Scientist: The target is a four helix bundle protein with this sequence: MQIDLKLPPETFVIIAATLQPVYNTNPITRKEKSMFSIALDITNKMDSKTGFLKKQSTLFDSKKKLKITFKHHEADMLEIILLDQIKYVEDKYIRLQIQNTIDLLNQKLA

The starting binder is a nanobody with this sequence: EVQLVESGGGLVQPGGSLTLSCAASGSISEILLMAWYRQAPGKKRELVAGILASGTELYMDSVKGRFTISRDNAKNSVYLQMNSLRAEDTAVYYCTAYAFSGSSPRYFRYWGQGTLVTVSS

Predicted starting complex, target first:
Amino acid sequence: MQIDLKLPPETFVIIAATLQPVYNTNPITRKEKSMFSIALDITNKMDSKTGFLKKQSTLFDSKKKLKITFKHHEADMLEIILLDQIKYVEDKYIRLQIQNTIDLLNQKLA
Amino acid sequence: EVQLVESGGGLVQPGGSLTLSCAASGSISEILLMAWYRQAPGKKRELVAGILASGTELYMDSVKGRFTISRDNAKNSVYLQMNSLRAEDTAVYYCTAYAFSGSSPRYFRYWGQGTLVTVSS
Repeated sequence: MQIDLKLPPETFVIIAATLQPVYNTNPITRKEKSMFSIALDITNKMDSKTGFLKKQSTLFDSKKKLKITFKHHEADMLEIILLDQIKYVEDKYIRLQIQNTIDLLNQKLA
Repeated sequence: EVQLVESGGGLVQPGGSLTLSCAASGSISEILLMAWYRQAPGKKRELVAGILASGTELYMDSVKGRFTISRDNAKNSVYLQMNSLRAEDTAVYYCTAYAFSGSSPRYFRYWGQGTLVTVSS
């Protein structure tokens, strides 16, 4: 089962940046390593997505959204990570973009 | 607090090159993202290029292959090499950083004041 998430280009960049701390996580137990593997896959996918820039190049500047597709368990893990990370975000605009993404994930996973 | 200082803007002929620099100073512990935005007169601001802490580079389509973003973590600096410049690249270029401030457990976004790039014959 696949979950399609469509994000505005700036929101996509913000989420990718918010996931960067995953690279500094040092899991120890077998269960932690398994969860971390999923988190790494999500983070790598967000990092490597180049389609965001294609949609930003249009002269008409409709705020076209970037599509990214996750398996159900990946989307579930993404929501968990964002719920944890939003607690550390002080910038009101960045926090709003993260919260909107959390809300979208929650709706898609319901 | 954190300050971003851009440099390297100027007037250049079409087909020319410029290198923009942005240095972050102040109490910085961790930069998650550094990026360049631009805004031409009467246009909306647009993201030009970004570089994540992982080193992943992001580009808008119209600059991909012409512009290169790079980062010097030791200097908390980001660079935008702009080659094959076109008239439509004329804009004020803004540096931004999404970063952890050293005295706070919180992430903030910072902006520079901008540097003008004019591409004209």

Where do they meet?

Colleague: Mostly along the target's helices. All structures and outcomes here are computed, and none is confirmed by experiment. Numbering is sequential along each chain, with no antibody scheme.

Binder L32 and L33 in CDR1, L52 and L58 in CDR2, and Y98 in CDR3 cover a nonpolar patch made of target V13, A17, P21 and I94. CDR2 also hydrogen-bonds to target Q20 and D47, and framework Y37 to target E10. CDR3 runs alongside the target from K87 to I94.

Scientist: Would the binder's S54D variant be a stronger or a weaker candidate for binding the target?

Colleague: Much weaker, the prediction says. In the baseline, our best design so far, S54 hydrogen-bonds to target Q20 and D47 and rests against Y23. The variant has no reliable placement, plausibly because aspartate brings a negative charge up to D47.

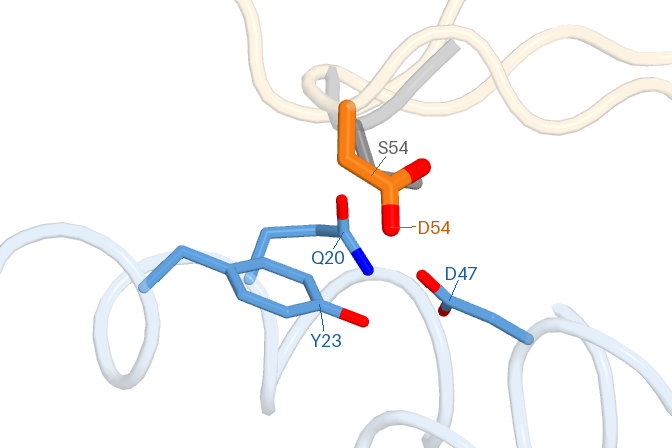
S54D overlaid on the baseline pose near target Q20, Y23 and D47, with the old side chain gray, the new one orange and target residues blue. The close-ups each come from a single predicted structure, whose polar contacts are dashed; a bond that most other predictions lack is treated as absent in the text.

Scientist: Does T56L help or hurt?

Colleague: It is predicted to hurt badly. This CDR2 threonine only grazes target D47, yet with leucine the docking becomes uncertain. So slight a contact explains little, though a larger, nonpolar group may sit poorly beside that acid.

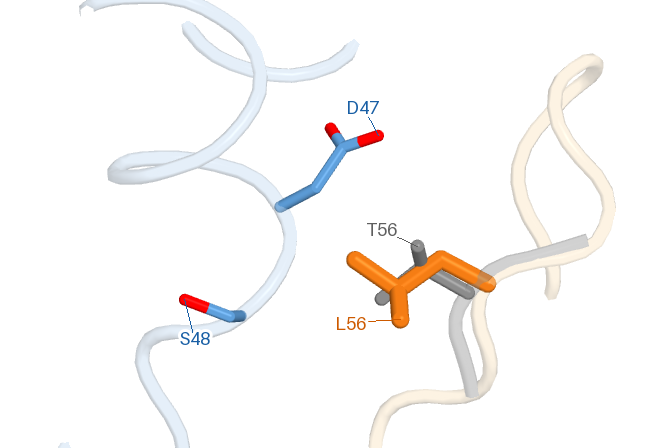
T56L laid onto the baseline pose, with target D47 and S48.

Scientist: Is complex formation favoured or disfavoured by R109Y?

Colleague: Strongly disfavoured, as modelled. R109 in CDR3 lies against target D91 and I94, and no dependable pose emerges with tyrosine. A flexible, positive side chain probably suits that acidic neighbourhood better than a rigid, neutral ring.

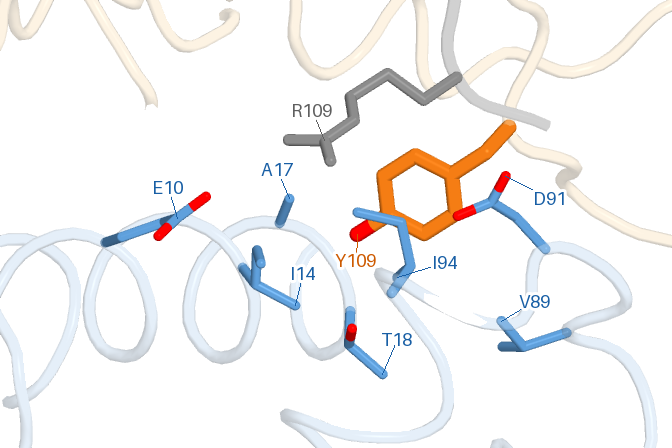
R109Y with target residues including V89, D91 and I94.

Scientist: Would L58I make a stronger or a weaker candidate?

Colleague: A far weaker one, by prediction. Binder L58 touches target V13, while the isoleucine variant cannot be placed with confidence. Both side chains are nonpolar and equal in size, so branching next to the backbone may be the problem.

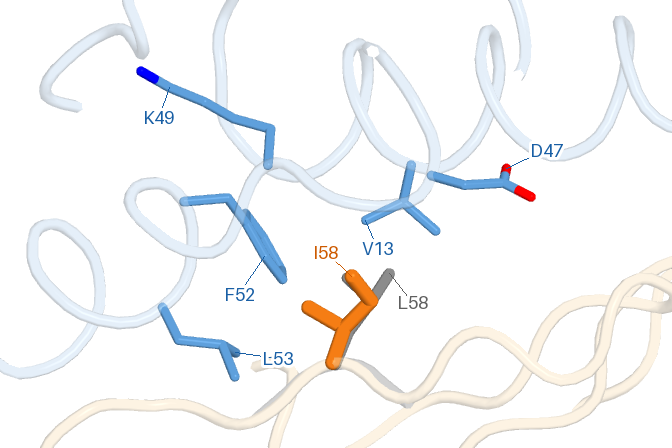
L58I superimposed on the baseline pose, near target V13, F52 and L53.

Scientist: Does L52K help or hurt?

Colleague: It hurts the predicted binding severely. Binder L52 sits against target A17 and Q20, and lysine leaves the complex without a trustworthy pose. Burying a charge against alanine's methyl group is likely costly.

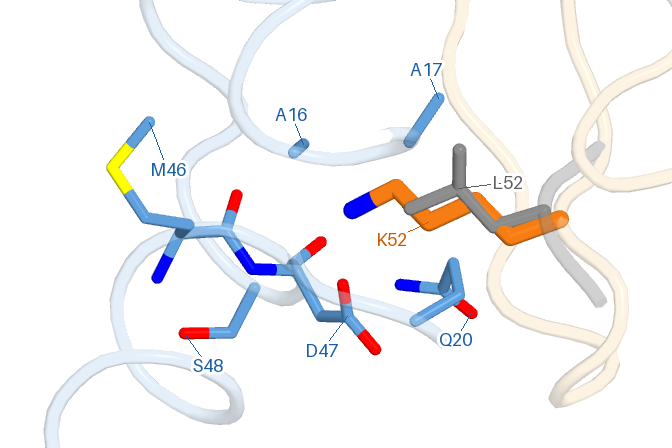
L52K overlaid on the baseline pose, with target A16, A17, Q20 and D47.

Scientist: And is the complex favoured or disfavoured by L52T?

Colleague: Heavily disfavoured in the prediction. Again, leucine's contacts with target A17 and Q20 give way to an uncertain arrangement. Threonine is uncharged but shorter and more polar, so both substitutions suggest a need for nonpolar bulk.

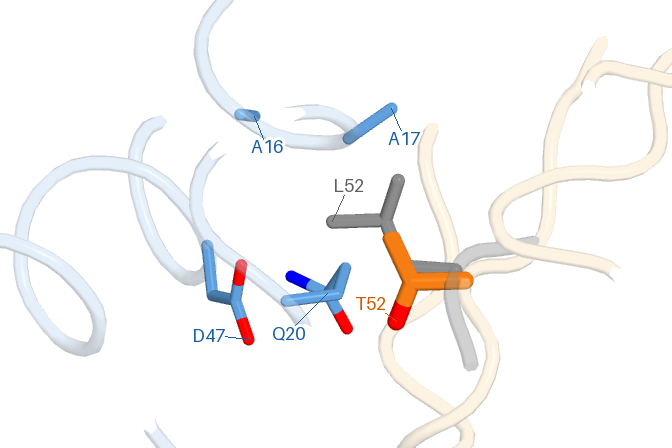
L52T laid onto the baseline pose, beside target A16, A17 and Q20.

Scientist: Would the L58Y variant bind more strongly or more weakly?

Colleague: Much more weakly, the modelling suggests. Leucine meets target V13, whereas tyrosine yields no convincing pose. Its polar hydroxyl may be hard to accommodate there, although the contacts cannot establish that.

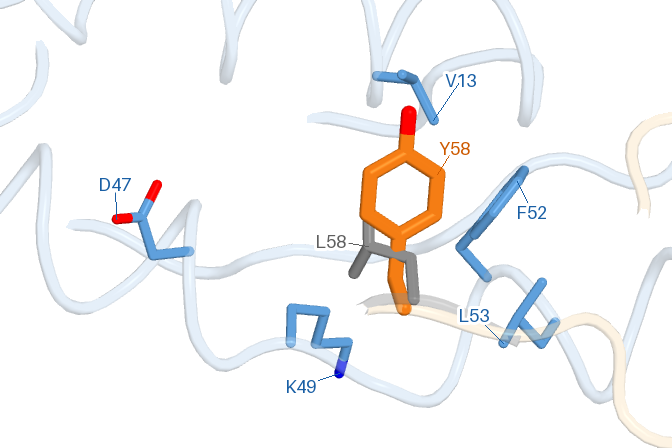
L58Y superimposed on the baseline pose, with target V13, F52 and L53.

Scientist: Does R109Q help or hurt?

Colleague: It is expected to hurt greatly. Arginine's contacts with target D91 and I94 are replaced by no reliable arrangement. Glutamine and tyrosine differ in shape but both remove the positive charge, which points to charge as the useful feature.

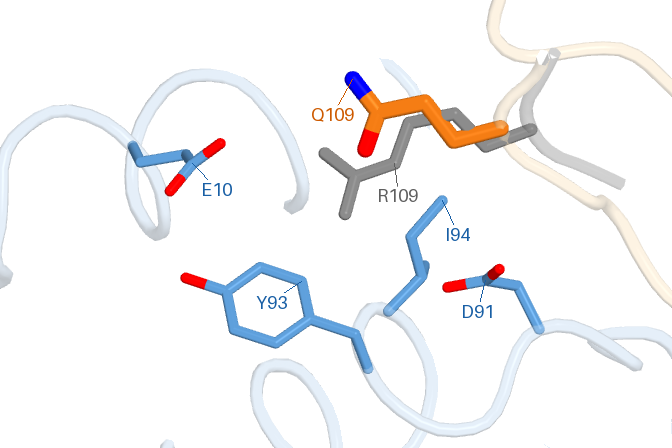
R109Q overlaid on the baseline pose, near target D91, Y93 and I94.

Scientist: Is complex formation favoured or disfavoured by R106D?

Colleague: Sharply disfavoured, as computed. R106 in CDR3 forms a salt bridge with target E90, hydrogen-bonds to the backbone of K87 and leans on Y88. The variant has no credible pose. Aspartate presumably lacks the reach and repels E90.

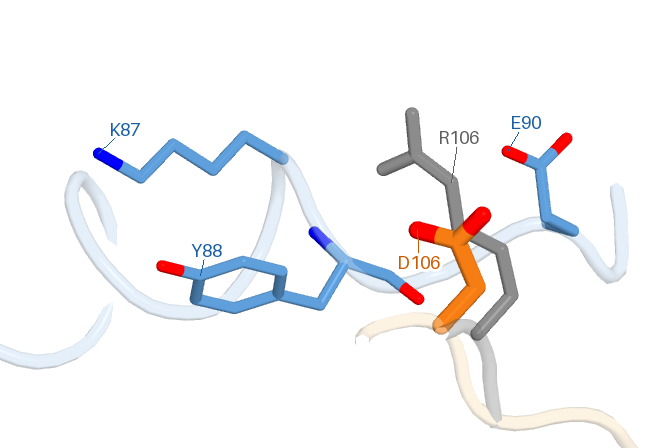
R106D with target K87, Y88 and E90.

Scientist: Would E30R give a stronger or a weaker candidate?

Colleague: A much stronger one, by prediction, and it becomes the baseline. E30 in CDR1 only brushes target N24, and arginine makes no consistent target contact. The gains appear elsewhere: binder Y98 hydrogen-bonds to target T18, and binder R109 forms a salt bridge with target D91. Reversing the charge may suit a site with several acidic residues, but direct contacts do not explain the result.

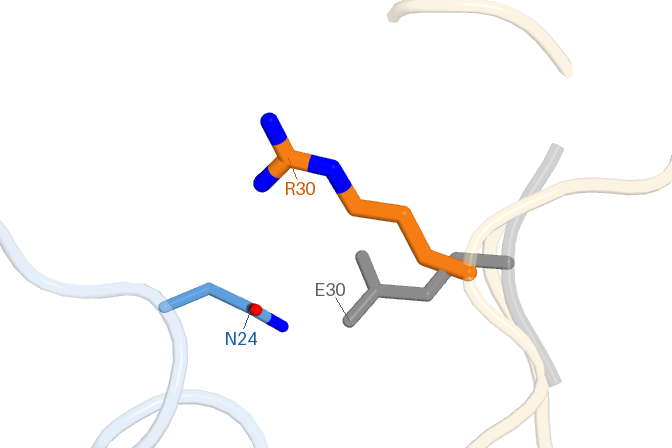
E30R with target N24.

Scientist: With R30 in place, does Y98I help or hurt?

Colleague: It hurts a great deal in the prediction. Binder Y98 spans target A17, T18 and I94 and hydrogen-bonds to T18, while isoleucine reaches only I94. Binder L33 also loses its contact with target A17, and binder S54 a hydrogen bond to target Q20. Binder Y107 picks up a hydrogen bond to T18, apparently too little to replace a ring that bridges the site.

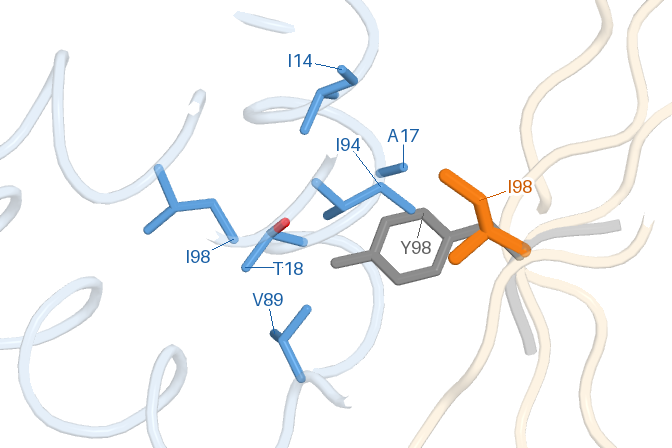
Y98I among target residues including A17, T18 and I94.

Scientist: Is the complex favoured or disfavoured by T56Y?

Colleague: Strongly disfavoured, as modelled. In this baseline, T56 hydrogen-bonds to target D47, whereas tyrosine merely rests against it. A new hydrogen bond from binder Y107 to target Q85 does not compensate. Together with T56L, this suggests that a small polar side chain fits best.

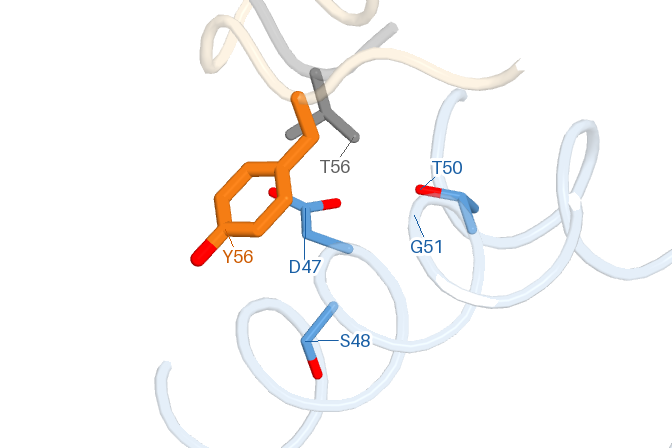
T56Y with target D47, S48, T50 and G51.

Scientist: Would Y98K be a stronger or a weaker candidate?

Colleague: Far weaker, the prediction indicates. Tyrosine covers target A17, T18 and I94, but the lysine variant finds no dependable position. Like isoleucine, lysine lacks the ring and hydroxyl, and its charge probably adds a penalty on this largely nonpolar surface.

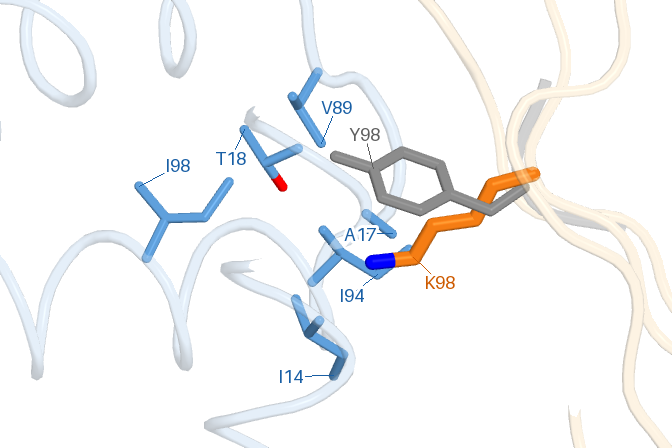
Y98K laid onto the baseline pose, near target A17, T18 and I94.

Scientist: Does L32V help or hurt?

Colleague: It is predicted to hurt badly. Binder L32 lies across target A17 and P21, and with valine the pose is uncertain. Valine is shorter and branches earlier, so it may fail to reach them.

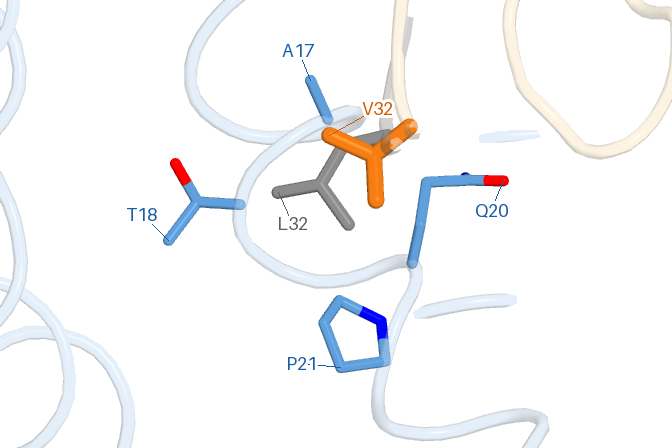
L32V with target A17, T18, Q20 and P21.

Scientist: Is complex formation favoured or disfavoured by L58F?

Colleague: Favoured, as computed, so F58 joins R30 in the baseline. Leucine here touches target V13 and T50. Phenylalanine keeps both and adds target L53, although binder L33 loses contact with V13. A flat, nonpolar ring seems to extend the packing without isoleucine's early branch or tyrosine's hydroxyl. However, those two variants lack R30, so the comparison is imperfect.

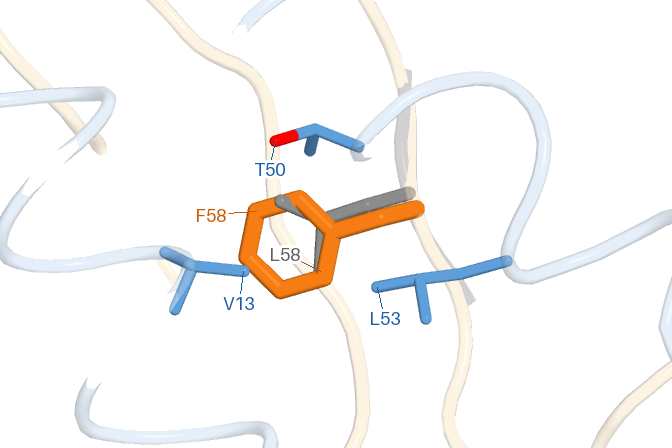
L58F with target V13, T50 and L53.

Scientist: Would P105Q make a stronger or a weaker candidate?

Colleague: Neither; it is predicted to be about equivalent, and the baseline keeps proline. Both residues only skim target Y88, so this CDR3 side chain probably contributes little.

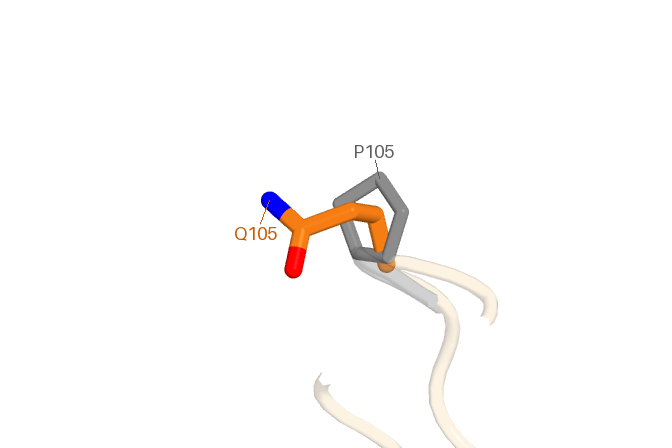
P105Q, with no target residue near enough to be drawn.

Scientist: Does L32N help or hurt?

Colleague: Neither, in the prediction, so leucine stays. Asparagine retains the contacts with target A17 and P21, adds Q20 and hydrogen-bonds to the backbone of A17. Binder L33 also regains target V13. Unlike valine, asparagine branches where leucine does, so shape may matter more than oiliness. The cost of stripping water from its amide could offset the new bond.

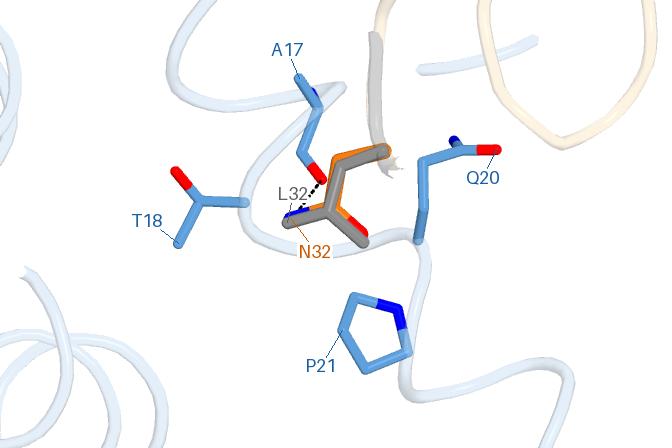
L32N beside target A17, T18, Q20 and P21.

Scientist: Is the complex favoured or disfavoured by F108S?

Colleague: Neither; modelled formation is essentially unaffected, and phenylalanine remains. F108 in CDR3 rests on target E90, and serine keeps that contact while adding a hydrogen bond. The ring appears replaceable beside this acidic residue.

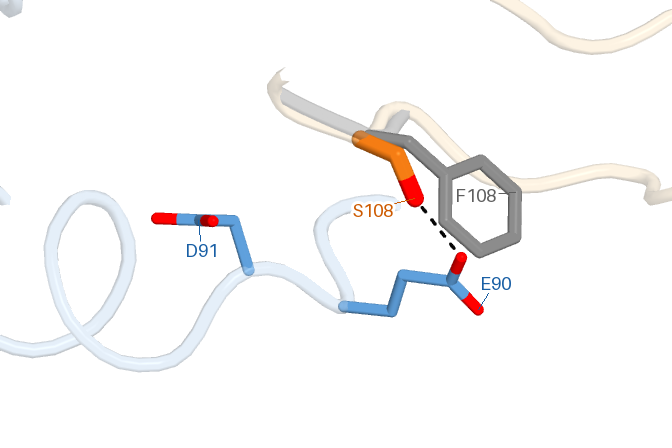
F108S with target E90 and D91.

Scientist: Which design is best overall?

Colleague: The one carrying E30R and L58F, which is predicted to be far better than the start and has a confidently modelled interface: EVQLVESGGGLVQPGGSLTLSCAASGSISRILLMAWYRQAPGKKRELVAGILASGTEFYMDSVKGRFTISRDNAKNSVYLQMNSLRAEDTAVYYCTAYAFSGSSPRYFRYWGQGTLVTVSS

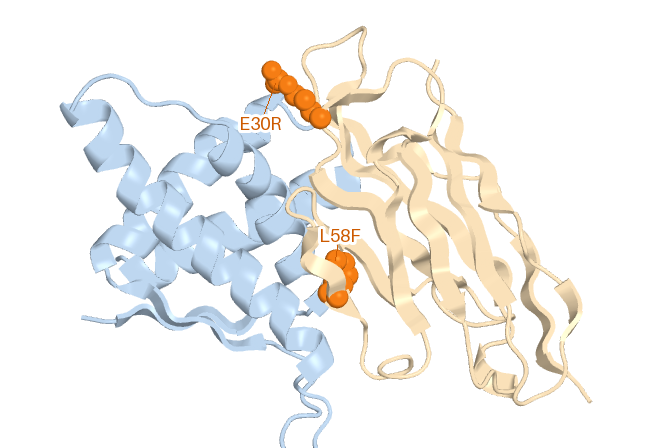
The whole final complex, with the target pale blue, the binder pale orange and the changed side chains, R30 and F58, as orange spheres.

Scientist: So what does this target want from a binder?

Colleague: The predictions favour a well-fitted nonpolar centre. That means binder L52 against target A16, A17, Q20 and T50, binder F58 against target V13, T50 and L53, and binder Y98 bridging target A17, T18 and I94. Binder position 32 accepts leucine or the similarly shaped asparagine.

Around that centre, they favour small hydroxyl side chains at binder 54 and 56, facing target D47, and arginines at binder 106 and 109, paired with target E90 and D91. Arginine is also preferred to glutamate at binder 30, apparently indirectly. Binder Y37 hydrogen-bonds to target E10, and binder Y107 pairs backbones with target Y88 and E90, though no substitution tests either. Binder 105 tolerates glutamine, and 108 serine.

The predictions argue against acids at binder 54 or 106, bulk at 56, lysine or threonine at 52, and losing the charge at 109 or the tyrosine at 98. They also advise caution with tyrosine at 58, and with early branching at 32 or 58, however conservative the substitution looks.